User: The target is a bacterial phosphatidylinositol kinase.

Target sequence: MNRRGKVYYQEALAGHVGQREDGGYVFAYRPEYLAQPAARAVSLTLPLRPEAYESPVLFPFFSGLLAEGNLKELQCRLHRIDPDDDFTRLLKTTRHDVIGAVTVEEEAA

Starting antibody Fv, with each chain numbered sequentially: VH: QVQLVQSGSEVKKPGASVTVSCKASGYTGTNLVSHWVRQAPGQGLEWIGWILVYTGSTNYGQKFEDRVSMTRETSISTAYMELRSLRSDDTAVYYCLTWQTYGRYYREYWGQGTLVTVSS VL: DIQMTQSPSTLSASVGDRVTITCRASQTVGSQVAWYQQKPGKAPNILIYKASTLANGVPARFSGGGSGTEFTLTISGLQPDDFATYYCQQYKEGPRTFGQGTKVEIK

Backbone model:
Amino acid sequence: MNRRGKVYYQEALAGHVGQREDGGYVFAYRPEYLAQPAARAVSLTLPLRPEAYESPVLFPFFSGLLAEGNLKELQCRLHRIDPDDDFTRLLKTTRHDVIGAVTVEEEAA
Amino acid sequence: QVQLVQSGSEVKKPGASVTVSCKASGYTGTNLVSHWVRQAPGQGLEWIGWILVYTGSTNYGQKFEDRVSMTRETSISTAYMELRSLRSDDTAVYYCLTWQTYGRYYREYWGQGTLVTVSS
Amino acid sequence: DIQMTQSPSTLSASVGDRVTITCRASQTVGSQVAWYQQKPGKAPNILIYKASTLANGVPARFSGGGSGTEFTLTISGLQPDDFATYYCQQYKEGPRTFGQGTKVEIK
């Protein structure tokens, strides 16, 4: 079963973030998003391009979406998440609780 | 400045094919899209499809899926749109277009248009 | 493909008038709608994207509204330069599809 997140820029599905079998991470923009007028990169560190991004650790931009302090503790308790499991936190807690243009929603298997 | 220059006008017979080229100059991004739109004389705009020039990924409108092919030549930043099995109602001006975003700034660039005339 | 239906097909108006053009999508497109202006013999120019965001250099008398399946383009205080044909266009699903157009004519 593949764990992936749908990455939205405002209302548009921009791309997908996922974890590889080796524990590394992949982010790729959708071709349809790259073809949209006025498409925006989700981050200055992830410019629009058709090639996937790969990283051995969760991309800093996505880590930066995660809550800190009391909200982190509340979210992890409510969702029964290991507070050190940043990828599960990204998939479960950044759908509606994020300030900014980018949200992440877990993709159903 | 991005500039799109298209190939010249064409006159074709029914059943033939036409290929229109669109060369982008001045583009500096990592993702060059080429959209294709046509307009029959006195009629509205009709979207044909798009190609991502640097990868060759395409998406076509349902009306054109069986008859259109888009390709590219990445080294010269050029997209090609081929329309096959031409009919008289394919007579139109064919446009390519792209855009570029700079921070909050957004600009579209349209080619000059290519008249394709299909007649016996 | 998603169908876009504009109304009216033709609109007669005078300088200074407020005019509204409506566009309806056959299924939801969220806010992923653009509006274009086209003058005879010329390529179209984008006016609005994301349903309500003005493109660079577009006068403030143009405004867009709506979401989902119903969209409007409004010109407040029509100017002589605004007599043209206007098209809505959805870009939620590729390729983009246009409405049939609305010609704004001088009364």

All structures and binding outcomes here come from computation, and none is measured. What does heavy L52E do?

Expert: It ranks lower than the starting design, which remains the current lead. Heavy L52, in CDR-H2, rests against target P31 and L34, and with glutamate the antibody cannot be placed reliably. A charge is probably costly to bury against these nonpolar residues.

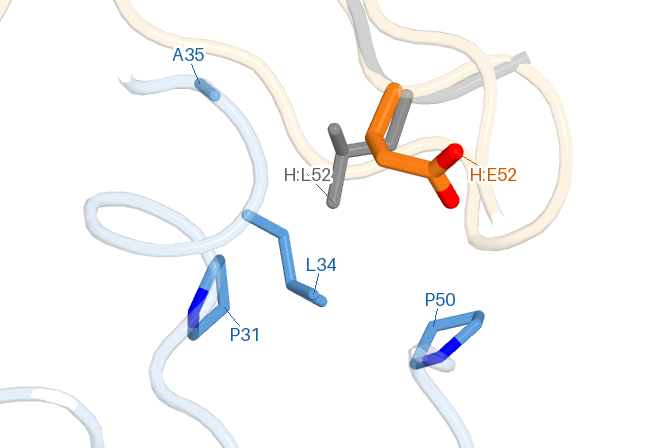
Heavy L52E is overlaid on the earlier pose near target P31, L34, A35 and P50, with the old side chain gray, the new one orange and the target blue. Dashes in these pictures mark polar contacts in a single prediction; the text follows the consensus of the predictions, so the two can differ.

User: What about heavy Y106D?

Expert: Predicted affinity is about the same, so the lead stays. In CDR-H3, heavy Y106 lies against target P37 and A38. Aspartate keeps the A38 contact and forms a salt bridge with target R40. Meanwhile, heavy W99 gains target A38 but loses A35 and Q36, so the gains and losses may cancel.

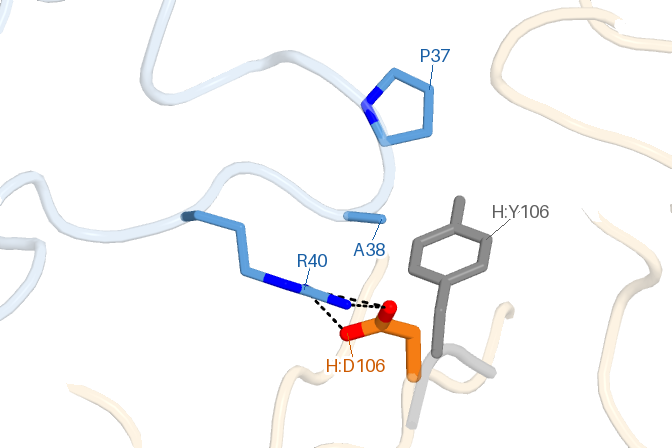
Heavy Y106D is shown with target P37, A38 and R40.

User: How does heavy N31D/L52M fare?

Expert: This mutant scores below the current lead and is dropped. Heavy N31, in CDR-H1, touches target L34 and hydrogen-bonds to its backbone, while heavy L52 meets the same leucine. The mutant has no dependable pose. Aspartate lacks asparagine's side-chain hydrogen-bond donor and methionine is more flexible than leucine, so either could be responsible.

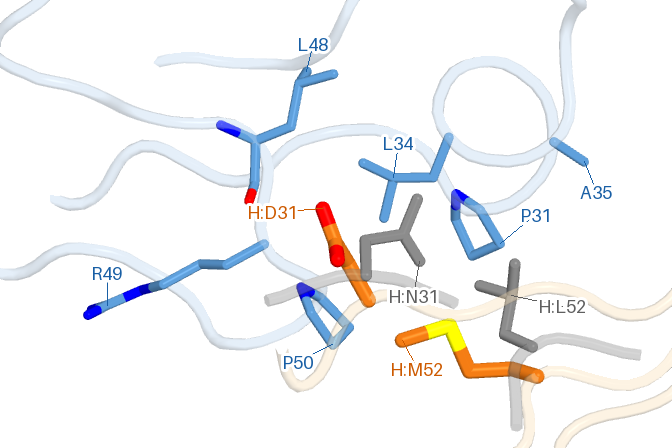
Heavy N31D/L52M is overlaid on the earlier pose near target P31, L34, A35 and L48 to P50.

User: What happens with heavy L52E/light Y49W?

Expert: The pair is expected to hurt and is set aside. Light Y49 is a framework residue touching target A38, but the mutant's placement is too uncertain to show what tryptophan does there. Heavy L52E already ranks lower alone, and the larger ring does not rescue it.

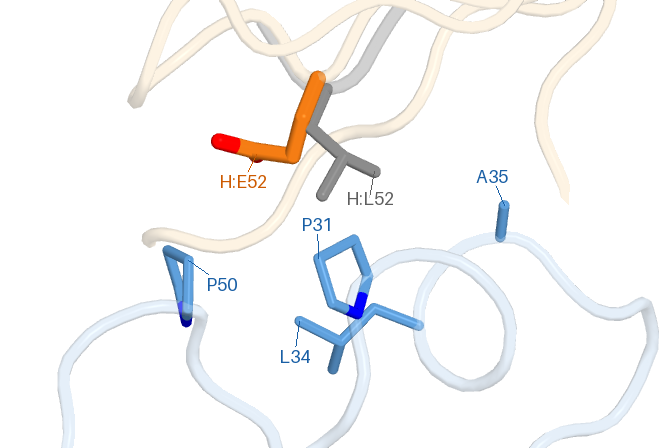
Heavy L52E from this pair is overlaid on the earlier pose near target P31, L34, A35 and P50.

User: And heavy G103V?

Expert: It ranks level with the lead and is not kept. This CDR-H3 position hydrogen-bonds to target R40 through its own backbone, which valine can supply as well as glycine.

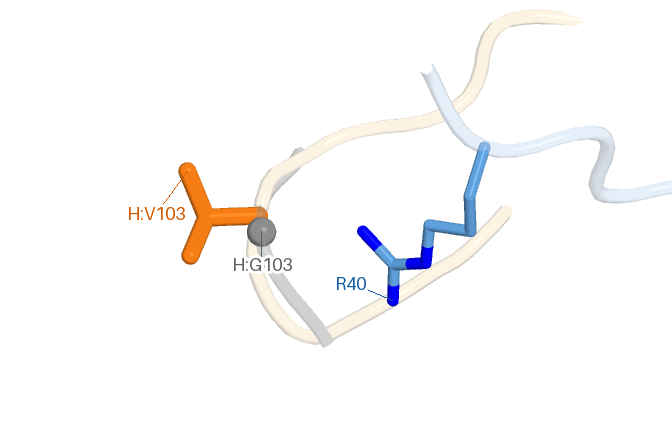
Heavy G103V is shown with target R40.

User: What does light G30F do?

Expert: Predicted affinity is essentially unchanged, and glycine stays. Light G30, in CDR-L1, only grazes target E11, whereas phenylalanine rests against it. A nonpolar ring probably gains little from meeting a charged side chain.

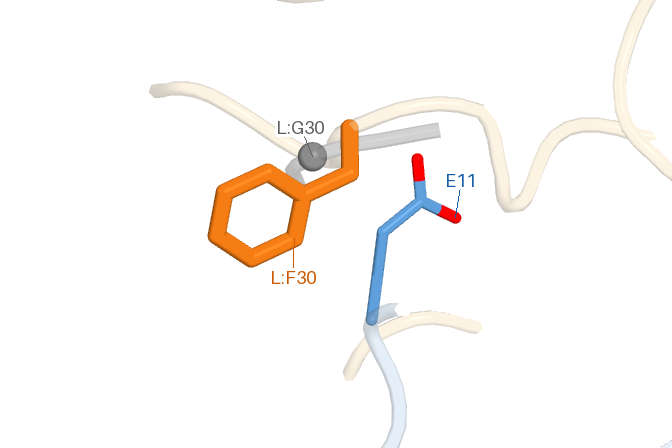
Light G30F appears beside target E11.

User: How about heavy T101I?

Expert: It scores alongside the current lead and is not adopted. Heavy T101, in CDR-H3, leans on target R40, and isoleucine extends that contact to A38 and A39. The larger side chain fits, but touching more of this loop brings no evident benefit.

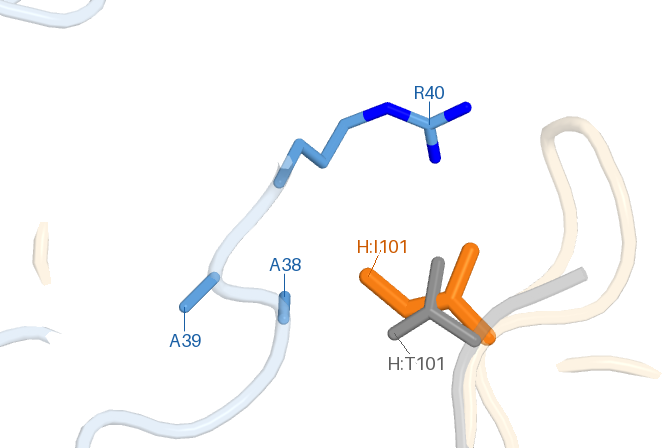
Heavy T101I is shown with target A38, A39 and R40.

User: And light S31F?

Expert: It is expected neither to help nor to hurt, so serine remains. The backbone of light S31, in CDR-L1, hydrogen-bonds to target E11. Phenylalanine replaces that bond with packing against E11, and heavy W99 loses its bond to the target Q36 backbone. The added packing may offset those losses.

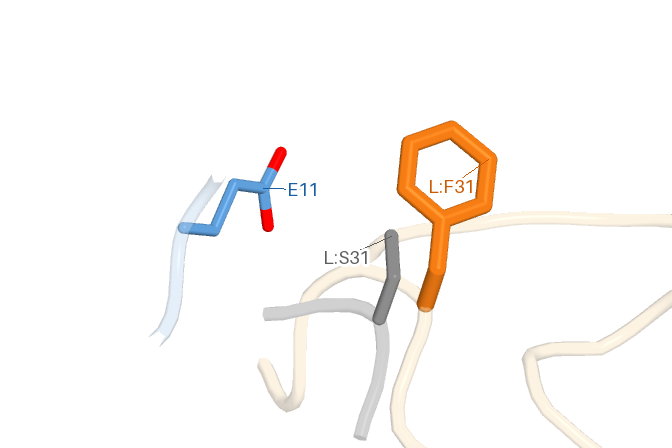
Light S31F appears beside target E11.

User: What comes of heavy W99H/Y102E?

Expert: This mutant ranks higher and becomes the current lead, with both CDR-H3 mutations carried forward. Heavy W99 covers target A35, Q36 and P37 and hydrogen-bonds to the Q36 backbone. Histidine touches A35 and P37 and bonds to the A35 backbone instead. Heavy position 102 makes no lasting target contact as either residue. The smaller ring may suit this stretch of backbone better, but neither mutation is tested alone, so the credit cannot be assigned.

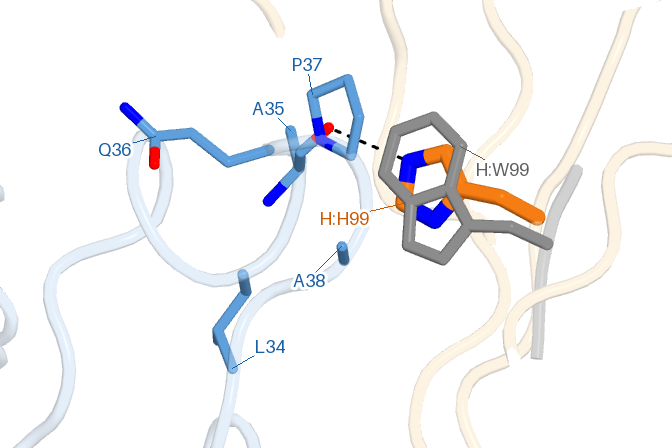
Heavy W99H is shown with target L34 to A38.

User: What does heavy H99D do at that position?

Expert: It is expected to reduce affinity, so histidine stays. Aspartate loses the hydrogen bond to target A35 and only brushes Q36, P37 and A38, while heavy L52 also loses contact with A35. A short carboxylate cannot donate a hydrogen bond to a backbone carbonyl as histidine and tryptophan can, which may explain the drop.

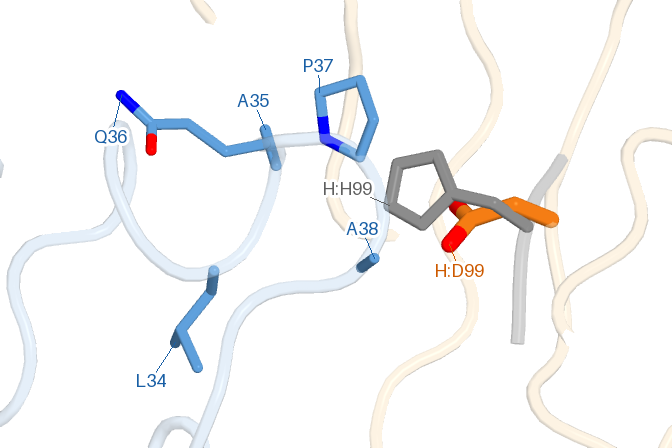
Heavy H99D is shown with target L34 to A38.

User: How does light S31P/Y91I fare?

Expert: It scores far below the current lead and is discarded. In the lead, the light S31 backbone bonds to target E11, and light Y91, in CDR-L3, lies against target Q36 and P37. No trustworthy pose emerges for the mutant. Proline removes a backbone donor and isoleucine removes a broad ring, and either loss could matter.

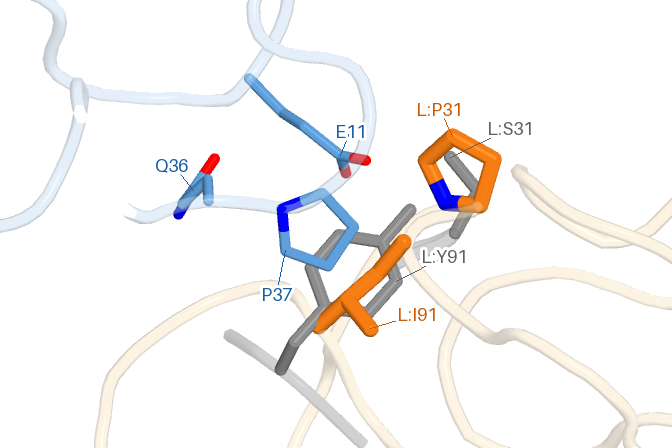
Light S31P/Y91I is overlaid on the earlier pose near target E11, Q36 and P37.

User: What about light R96L?

Expert: Predicted affinity is higher, and the mutation joins the lead. Light R96, in CDR-L3, touches target P37 and hydrogen-bonds to the A35 backbone, while leucine makes no consistent target contact in this mutant. Heavy H35 also stops packing against A35. However, heavy T101 gains a hydrogen bond to the target A39 backbone, and the light Y91 backbone gains one to target Q36. Removing a long, charged side chain may let the surrounding loops settle better.

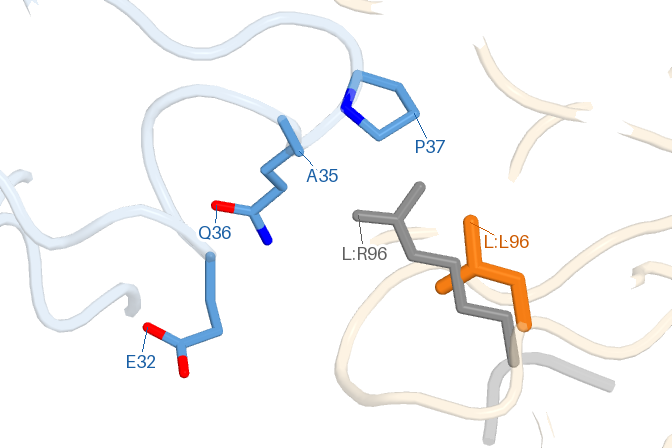
Light R96L is shown with target E32, A35, Q36 and P37.

User: And light Q32T?

Expert: It ranks about equal to the current lead, which keeps glutamine. Light Q32, in CDR-L1, rests on target E11, whereas the shorter threonine just skims target Q36. Light Y91 also loses its packing against Q36, so these contacts seem dispensable here.

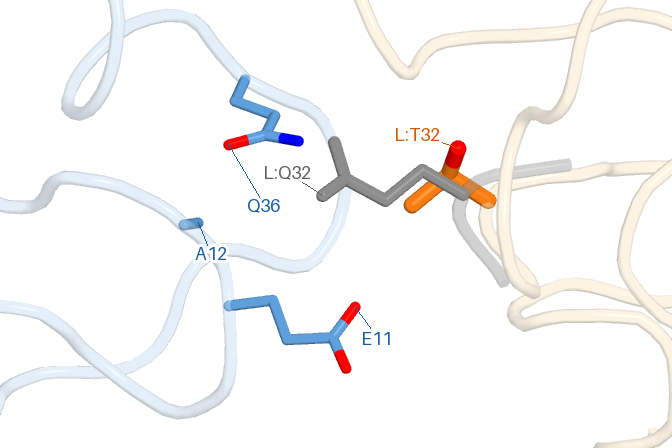
Light Q32T appears with target E11, A12 and Q36.

User: What happens with heavy Y106I/light Q32T?

Expert: Predicted affinity is far lower, and neither mutation is kept. The pair removes the tyrosine on target P37 and A38 and the glutamine on target E11, and the resulting pose is unreliable. Since light Q32T alone is neutral, suspicion falls on heavy Y106I or the combination. Aspartate is tolerated at heavy 106 in the starting design, so isoleucine's branched shape may matter more than the missing ring.

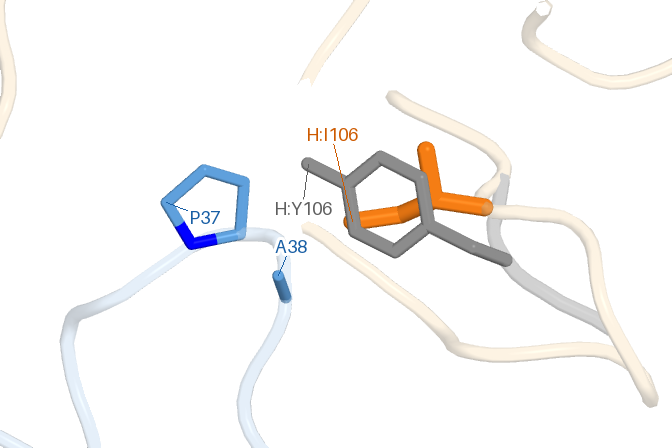
Heavy Y106I is shown with target P37 and A38.

User: What does light P95K do?

Expert: It is expected to enhance affinity and is carried into the current lead. Neither proline nor lysine at this CDR-L3 position holds a contact with the target. Elsewhere, light E93 gains a salt bridge with target R30, and light S31 and Q32 gain hydrogen bonds to target E11 and Q36, respectively. The backbones of heavy R104 and light Y91 lose their bonds to target R40 and Q36. The effect looks indirect, perhaps because replacing the rigid proline lets the loop shift.

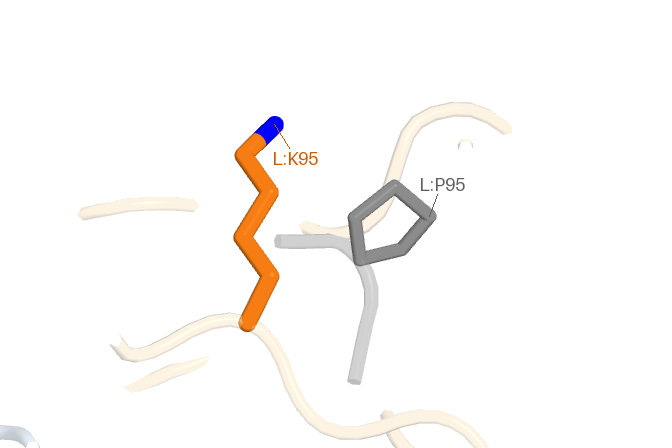
Light P95K is shown with no target residue near enough to draw.

User: How about heavy W50I?

Expert: It ranks far lower, so tryptophan stays. Heavy W50, in CDR-H2, spans P31, E32 and A35 on a target helix. Isoleucine reaches only A35, and heavy V33 loses its own contact with that alanine. The wide, flat ring probably covers the helix in a way that a smaller aliphatic side chain cannot.

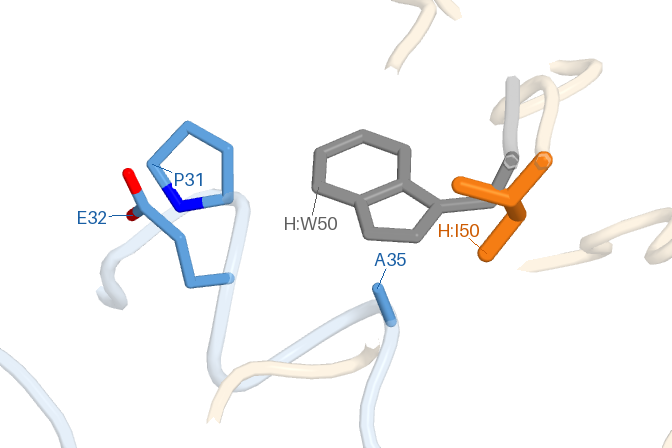
Heavy W50I appears with target P31, E32 and A35.

User: And heavy H99N/light Y91L?

Expert: This mutant is expected to hurt greatly and is dropped. Asparagine loses histidine's bond to the target A35 backbone and makes only glancing contact with Q36, P37 and A38. Leucine keeps tyrosine's contact with target P37 but loses Q36. Heavy R104 regains its backbone bond to target R40, evidently without compensating. Losing both rings probably loosens the fit, though their separate effects are unknown.

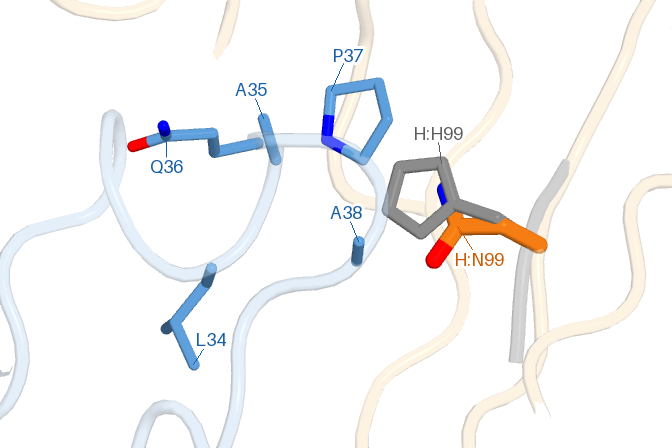
Heavy H99N is shown with target L34 to A38.

User: How does heavy G103D fare?

Expert: It scores about the same as the current lead and is not adopted. Like glycine and valine, aspartate bonds to target R40 through its backbone. No salt bridge appears, despite the opposite charges.

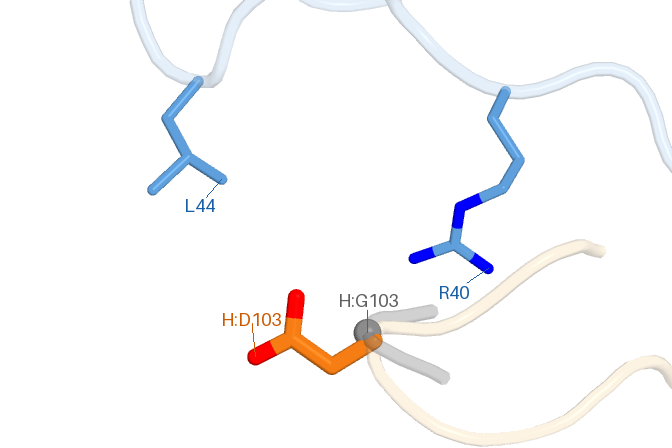
Heavy G103D is shown with target R40 and L44.

User: Which design ranks highest overall, and what does this target want from a binder?

Expert: The best design carries heavy W99H/Y102E and light P95K/R96L. It scores far above the start, and its interface is predicted with confidence.

Final sequence: VH: QVQLVQSGSEVKKPGASVTVSCKASGYTGTNLVSHWVRQAPGQGLEWIGWILVYTGSTNYGQKFEDRVSMTRETSISTAYMELRSLRSDDTAVYYCLTHQTEGRYYREYWGQGTLVTVSS VL: DIQMTQSPSTLSASVGDRVTITCRASQTVGSQVAWYQQKPGKAPNILIYKASTLANGVPARFSGGGSGTEFTLTISGLQPDDFATYYCQQYKEGKLTFGQGTKVEIK

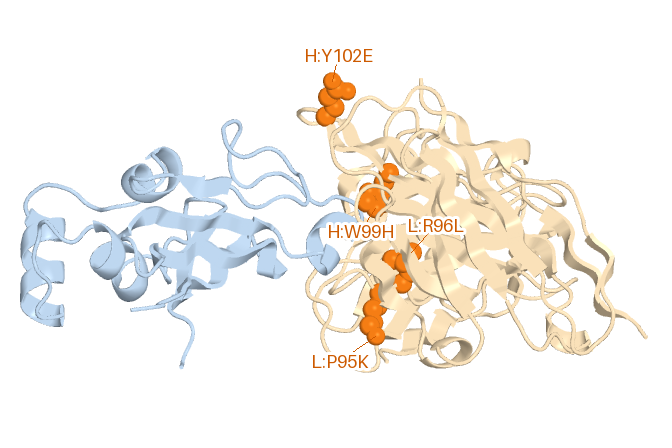
The final complex shows the target in pale blue, the antibody in pale orange and the mutated side chains as orange spheres.

The predictions favor a binder that covers target P31 to R40 with rings and nonpolar side chains while hydrogen-bonding to its backbone. On the helix, that means a broad aromatic at heavy 50, leucine at heavy 52, and hydrogen-bonding side chains at heavy N31, H35 and H99. On the following loop, light Y91 and heavy Y106 lie against target P37, as does light L96 in the final model, although the case for both tyrosines rests on double mutants. In CDR-L3, leucine is favored over arginine at light 96 and lysine over proline at light 95, apparently through their effects on other residues.

Heavy 101 and 103 and light 30, 31 and 32 tolerate the single mutations tried, without predicted gain. The predictions argue against acidic residues at heavy 52 or 99 and against shrinking heavy W50, and they suggest caution with branched aliphatic replacements for light Y91 or heavy Y106.